Designing a minibinder for thioredoxin domain-containing protein 17

The target is thioredoxin domain-containing protein 17.

Target sequence: MGWEEKPVRGYAEFARTAQQHHGRPIFVLFSGDKDAAGHSWCPDCVTAEPVIRSELHNMPEGSIFIYCQVGDRAYWKDPNNEFRKNLKLTGVPTLLKYGTPQKLVEEECFKNRKY

Starting binder: NNSSNLIMEFKFSYSGTIRVDFSNVPEGLKEFPKEIKKRVGKHPSSFAVALFLIESTIKSKLGDIEEVRSFFKEMNEYIFEQMKKQ

Co-folded model of the target and the binder:
Amino acid sequence: MGWEEKPVRGYAEFARTAQQHHGRPIFVLFSGDKDAAGHSWCPDCVTAEPVIRSELHNMPEGSIFIYCQVGDRAYWKDPNNEFRKNLKLTGVPTLLKYGTPQKLVEEECFKNRKY
Amino acid sequence: NNSSNLIMEFKFSYSGTIRVDFSNVPEGLKEFPKEIKKRVGKHPSSFAVALFLIESTIKSKLGDIEEVRSFFKEMNEYIFEQMKKQ
Repeated sequence: MGWEEKPVRGYAEFARTAQQHHGRPIFVLFSGDKDAAGHSWCPDCVTAEPVIRSELHNMPEGSIFIYCQVGDRAYWKDPNNEFRKNLKLTGVPTLLKYGTPQKLVEEECFKNRKY
Repeated sequence: NNSSNLIMEFKFSYSGTIRVDFSNVPEGLKEFPKEIKKRVGKHPSSFAVALFLIESTIKSKLGDIEEVRSFFKEMNEYIFEQMKKQ
């Protein structure tokens, strides 16, 4: 296994974690928060997470995978939230390669999944 | 290159098989079909996600050059069209 996972919550923790691993390939899954019972307000995020996790072995050797819970639904719906303003995110789930314009957004993260 | 030797099949769990034609691979990417086959020989849950991550692996080996970028753009479009048929 040639990658490490870093779970984070909120923009500040995400930004610090990404900076700490500067120079390594960094992939980020932005996902709606799960509540105390483990239920996410974001159904597409629930569908996408197992699909994305099953493919992580395809990342470059030495990669960092950041699993980022972006906040609750009210925060995410705020067009001025830090993820929308600073990263220009348009939806969740989003899988992106940090520092590049490459990303998969919403249904692109799971569209051809069959279980 | 012999075009029949550059066609590879990829399975999606239990839902189907996608054929990918690598007969028009640019000179700088001749090892790419073998590398993709090795990395997606497991049954991928999503070819789009797999290819997104594999592209980064290939770029780390060959650099982020226009030939690599163009090849992946064309391959993503081709694979997306093949997936519509399923």

Every structure here, and every gain or loss in binding, is a computational prediction that no experiment has checked.

The first mutant puts S56L into the binder, and it ranks far worse than the start. The original serine, on the binder's second helix, rests against target F27, P60 and K97. With leucine there, the model finds no reliable binding position, which suggests that the larger side chain fits poorly.

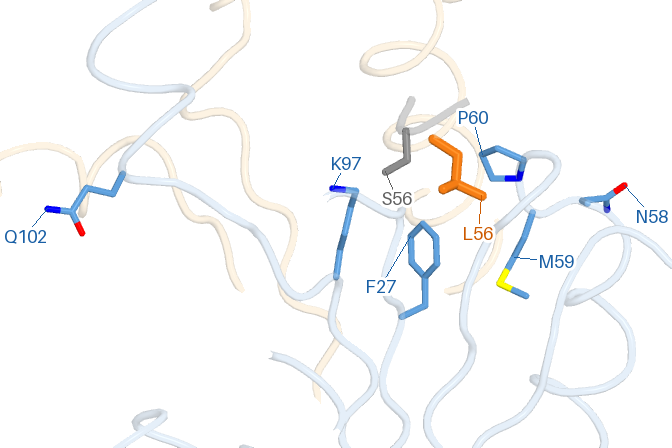
S56L near target F27, P60 and K97, with the old side chain in gray, the new one in orange and target residues in blue. Only one of the repeated predictions is pictured each time, with dashes for its possible hydrogen bonds; the text counts only contacts that most of the models share.

I54L/Q82E is a better predicted binder and becomes the current lead. Leucine 54 lies against target N58 as isoleucine did, while E82 on the third helix just reaches the oppositely charged target R113. The binder also shifts: its S45 leaves target V51, S54 and E55, its K11 gains a backbone hydrogen bond to target H57, and its S13 bonds to target S54 and E55. Either mutation could be responsible.

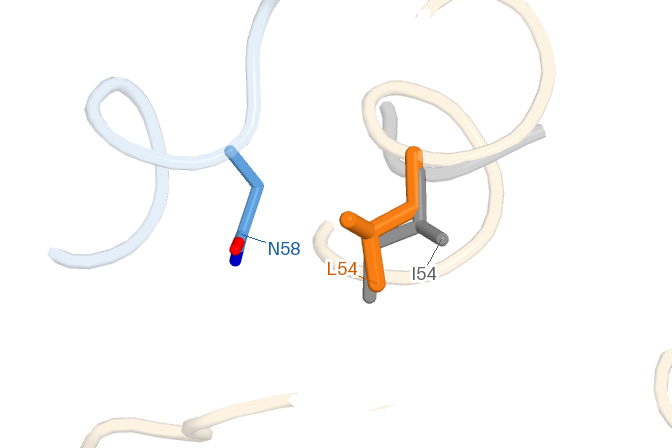
I54L beside target N58.

With S45K/L54K/M83A, predicted affinity decreases sharply. In the current lead, S45 hydrogen-bonds to the target backbone at E107, E108, F110 and K111, whereas lysine only grazes target V51 and F110. A83 gives up methionine's contacts with target E108 and K111. The binder moves, and new links from K54 to target N58 and from R39 to target E55 apparently fail to compensate.

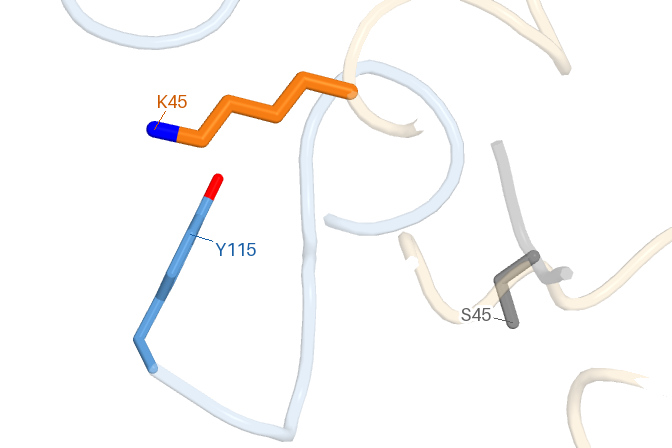
S45K near target Y115, with the old binder overlaid on the new pose.

A48H/E55Y comes out far behind in the prediction. Both original residues sit on the second helix and touch lightly, A48 at target L104 and E108, and binder E55 at target Q102. The mutant cannot be placed with confidence, perhaps because one or both new rings crowd the helix.

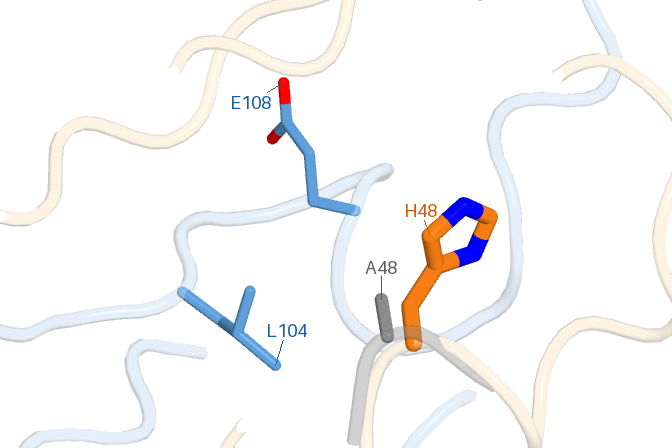
A48H near target L104 and E108.

V49W/E55H is much less likely to bind, by the model. Binder V49 nestles among target I52, E55 and L104, and the mutant has no dependable pose. Tryptophan may be too large for that space, though the histidine replacing binder E55 near target Q102 could also contribute.

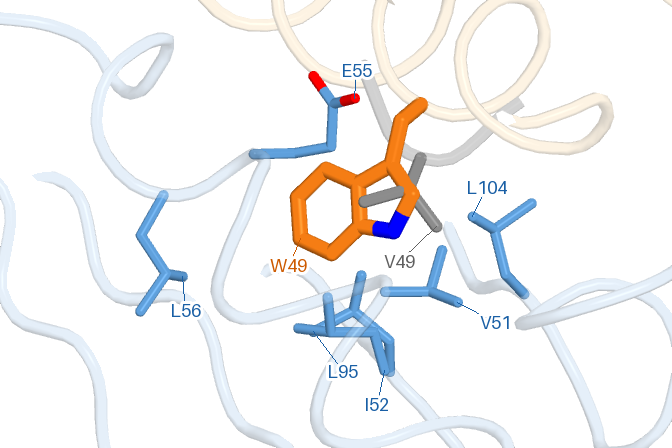
V49W among target V51, I52, E55 and L104.

V20A/S45A/V49I ranks far better and takes over as the current lead. I49 keeps valine's partners and adds target V51 and C109, so its extra carbon plausibly fills a largely hydrophobic hollow. A45 loses the serine hydroxyl's hydrogen bonds, yet stays against target F110 and K111 and keeps its backbone bonds to target K111 and N112. Position 20, on the second strand, has no lasting target contact either way. The fuller fit at 49 is an attractive explanation, but these mutations are only tested together.

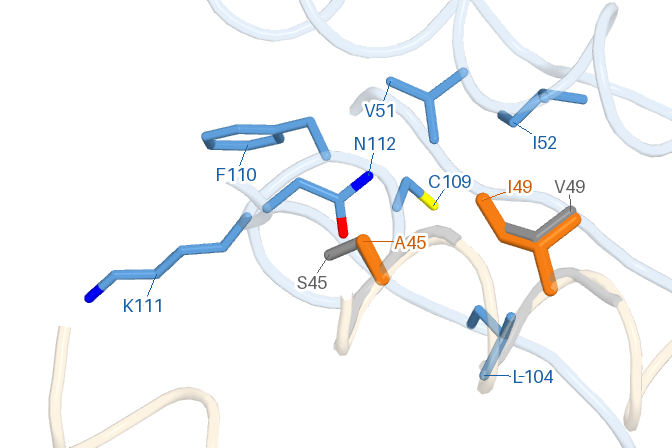
S45A and V49I with target V51, I52, L104, C109, F110 and K111.

I65T is a much poorer predicted binder. Neither residue at this loop position steadily touches the target, and a lost contact between binder S13 and target S54 hardly explains so large a drop.

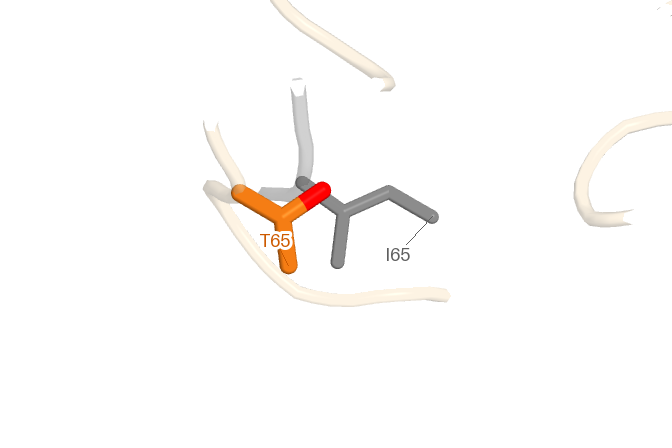
I65T, with the old binder overlaid on the new pose and no target residue close enough to show.

For F12I, predicted affinity decreases steeply. F12, on the first strand, only brushes target E55, and isoleucine loses even that. The binder shifts, breaking hydrogen bonds from its K11 to target H57 and N58 and from its S13 to target S54. The phenyl ring may help hold those neighbors in position.

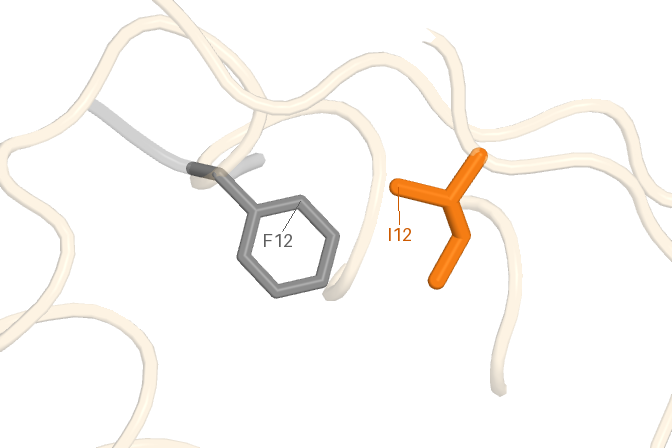
F12I, with the old binder superimposed on the new pose.

A50H ranks far below the current lead. Alanine tucks against target E55, while histidine instead contacts and hydrogen-bonds to target N58. Binder K11 loses its backbone bonds to target H57 and N58, suggesting that the larger residue makes its new bond at the expense of existing ones.

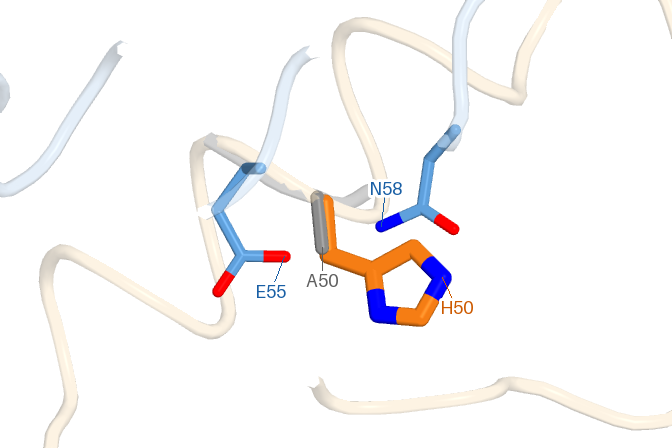
A50H with target E55 and N58.

K11Y/A48L/Q86Y comes out about level in the prediction and is not kept. Y11 preserves the backbone bonds to target H57 and N58 and also leans on H57. L48 sits more fully against target L104 and E108, and the binder's terminal residue trades target K114 for R113. Binder F80 loses touch with target L104, so gains and losses may cancel.

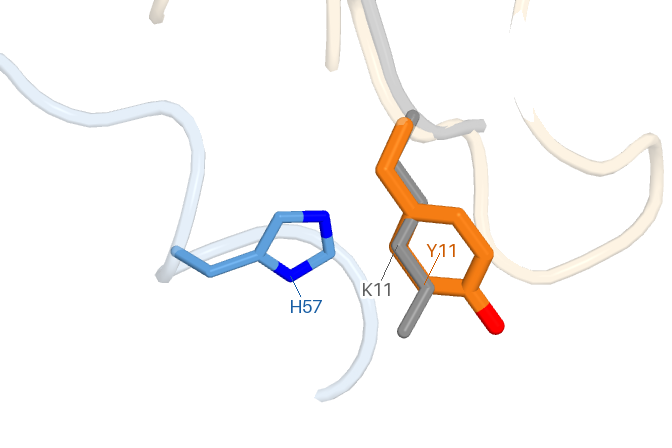
K11Y beside target H57.

By the model, H43D/P44G is far less likely to bind. Position 43 skims target N112 before and after, but glycine loosens the contact that proline made with that residue. Nearby backbone bonds vanish, from binder K42 to target R113 and from binder S46 to target N112. Replacing rigid proline with flexible glycine may unsettle the start of the second helix.

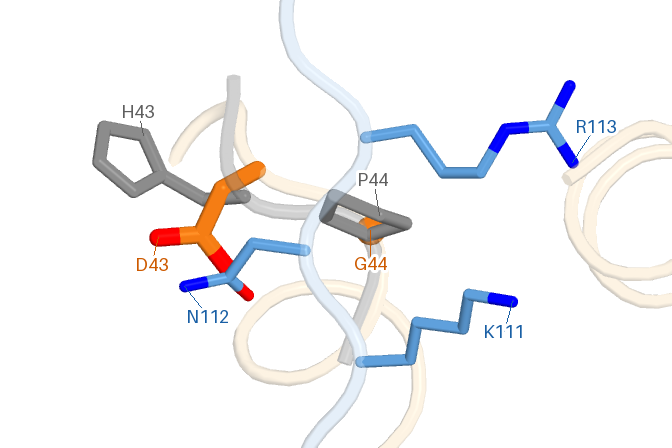
H43D and P44G near target K111, N112 and R113.

A45H/L53M/S56W falls far behind in the prediction. Locally it looks well connected: H45 hydrogen-bonds to the target backbone at E107, F110 and K111, M53 keeps leucine's partners, and W56 spreads over target P25, F27, P60, K97 and T100. However, binder K11 and S13 lose bonds to target H57, N58 and S54, and position 45 loses its own backbone bonds. Added bulk may keep the binder from seating as before.

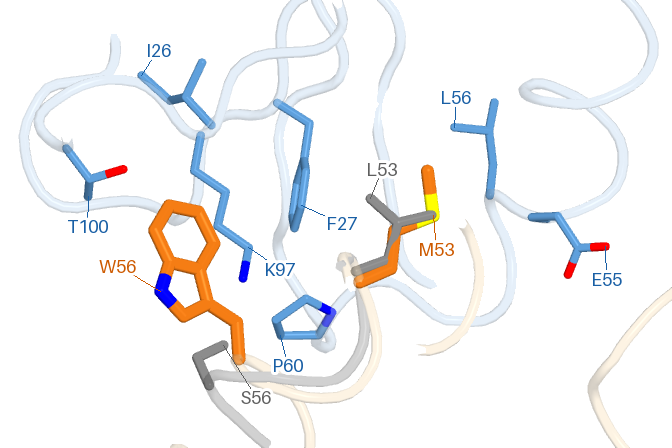
L53M and S56W with target F27, L56, P60, K97 and T100.

F12S/I49L/F52A ranks much worse. In the current lead, F52 covers target F27, L95, L96, K97, Q102, K103 and L104, a surface alanine cannot span, and the mutant yields no trustworthy pose. Losing that ring is a likely cause, but the mutant also removes the F12 ring and reshapes the side chain facing target V51 and I52.

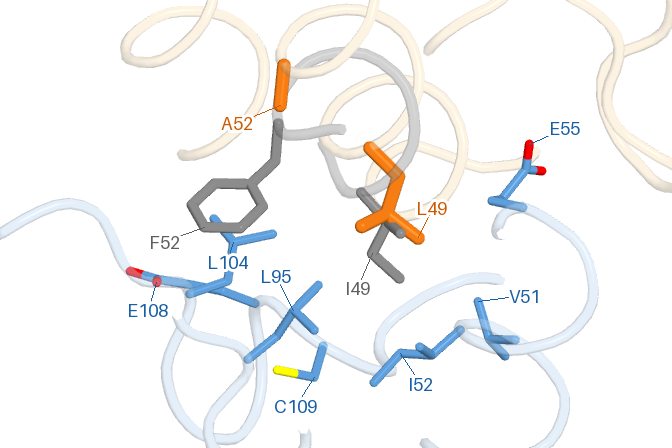
I49L and F52A laid onto the earlier pose, near target V51, I52, L95 and L104.

P44D makes a far poorer predicted binder. Proline rests on target N112, and with aspartate the model cannot settle on a complex. This single mutation supports the idea that proline's shape matters where the helix begins.

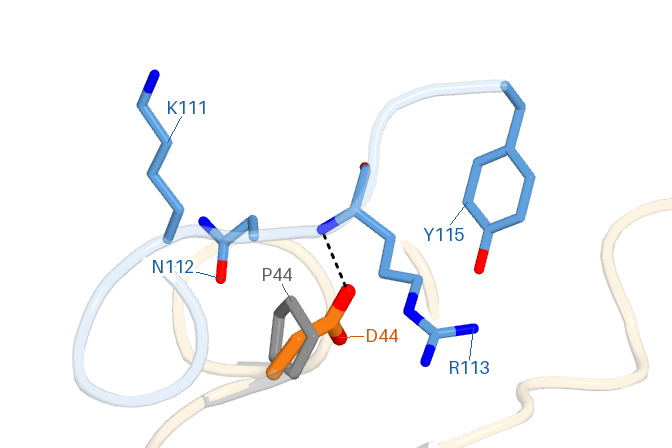
P44D near target K111, N112, R113 and Y115.

Predicted affinity decreases with K11M/L54Y. M11 loses the backbone bonds to target H57 and N58, and Y54 meets N58 only faintly where leucine sat against it. Binder S13 also lets go of target S54 and E55. Since tyrosine at 11 preserved the backbone bonds, they do not require lysine, and either mutation could be disturbing this edge.

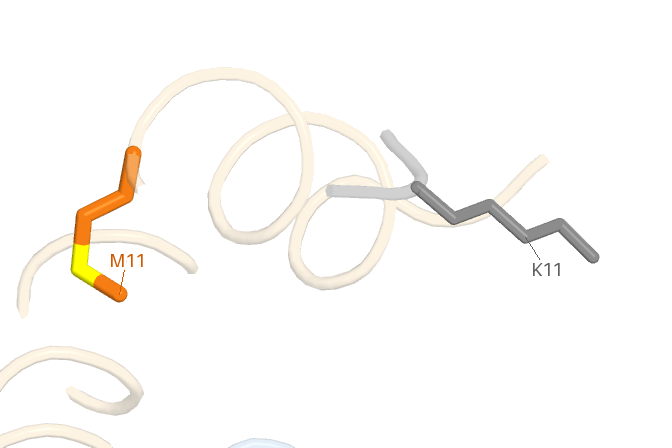
K11M, with the old binder overlaid on the new pose.

P33K comes out ahead in the prediction and becomes the current lead. Neither proline nor lysine at this site on the first helix makes steady contact with the target, although binder S46 now rests against target E55. Lysine generally suits a helix better than proline, but the contacts leave the gain largely unexplained.

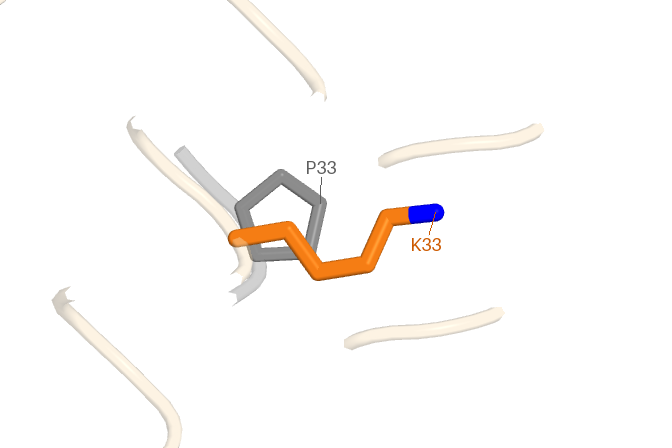
P33K, with no target residue close enough to show.

Y14K/H43N ranks about the same, so the current lead stays. Y14 lightly touches target P50, V51, S54, E55 and N112, while lysine brushes only E55. N43 skims target N112 as histidine did. Binder S13 rearranges its hydrogen bonds and A45 loses its backbone bond to target K111, with little apparent net effect.

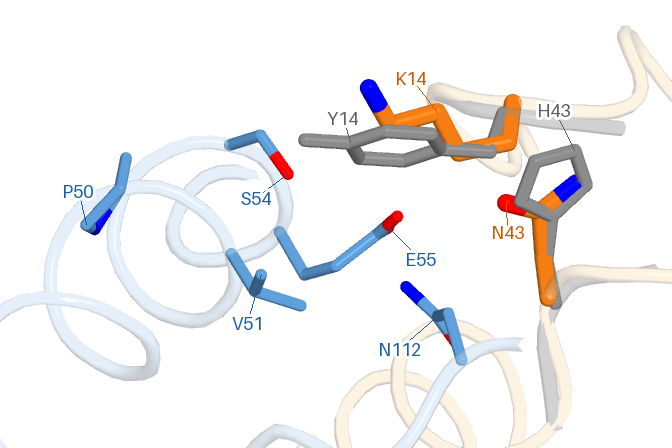
Y14K and H43N near target P50, V51, S54, E55 and N112.

F12Y is a poorer predicted binder. Both rings make only glancing contact with target E55, but binder S46 and A50 stop resting against that residue, even as S46 gains a hydrogen bond to target N112. The added hydroxyl may disturb the binder's own packing.

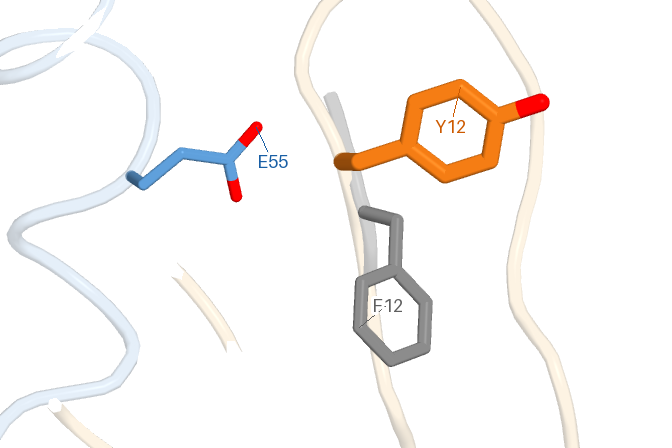
F12Y beside target E55.

The best design overall carries V20A/P33K/S45A/V49I/I54L/Q82E. It ranks far better than the start, and its interface is predicted with confidence.

Final binder: NNSSNLIMEFKFSYSGTIRADFSNVPEGLKEFKKEIKKRVGKHPASFAIALFLLESTIKSKLGDIEEVRSFFKEMNEYIFEEMKKQ

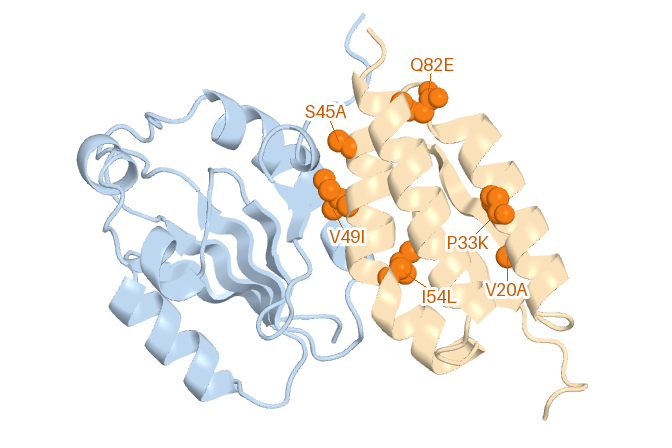
The final complex, with the target in pale blue, the binder in pale orange and side chains that differ from the start as orange spheres.

For this target, the predictions favor a hydrophobic face on the binder's second helix: isoleucine at 49 against target V51, I52, L104 and C109, phenylalanine at 52 across the target's strands, and leucines at 53 and 54 around target N58, with L53 also reaching target F27, L56 and M59. They favor small residues beside these, namely A45, A50 and S56, and proline at 44. Binder E55 adds a hydrogen bond to target Q102.

At the edges, the favored design uses backbone hydrogen bonds, from binder K11 and S13 to target S54, E55, H57 and N58, and from binder K42, A45 and S46 to target K111 through R113. The predictions also prefer binder F12, K33 and I65, despite little or no target contact. They argue against bulk at 50 or 56, against replacing P44 or F12, and, less certainly because the mutations came in groups, against large residues at 45, tryptophan at 49 and removing the ring at 52.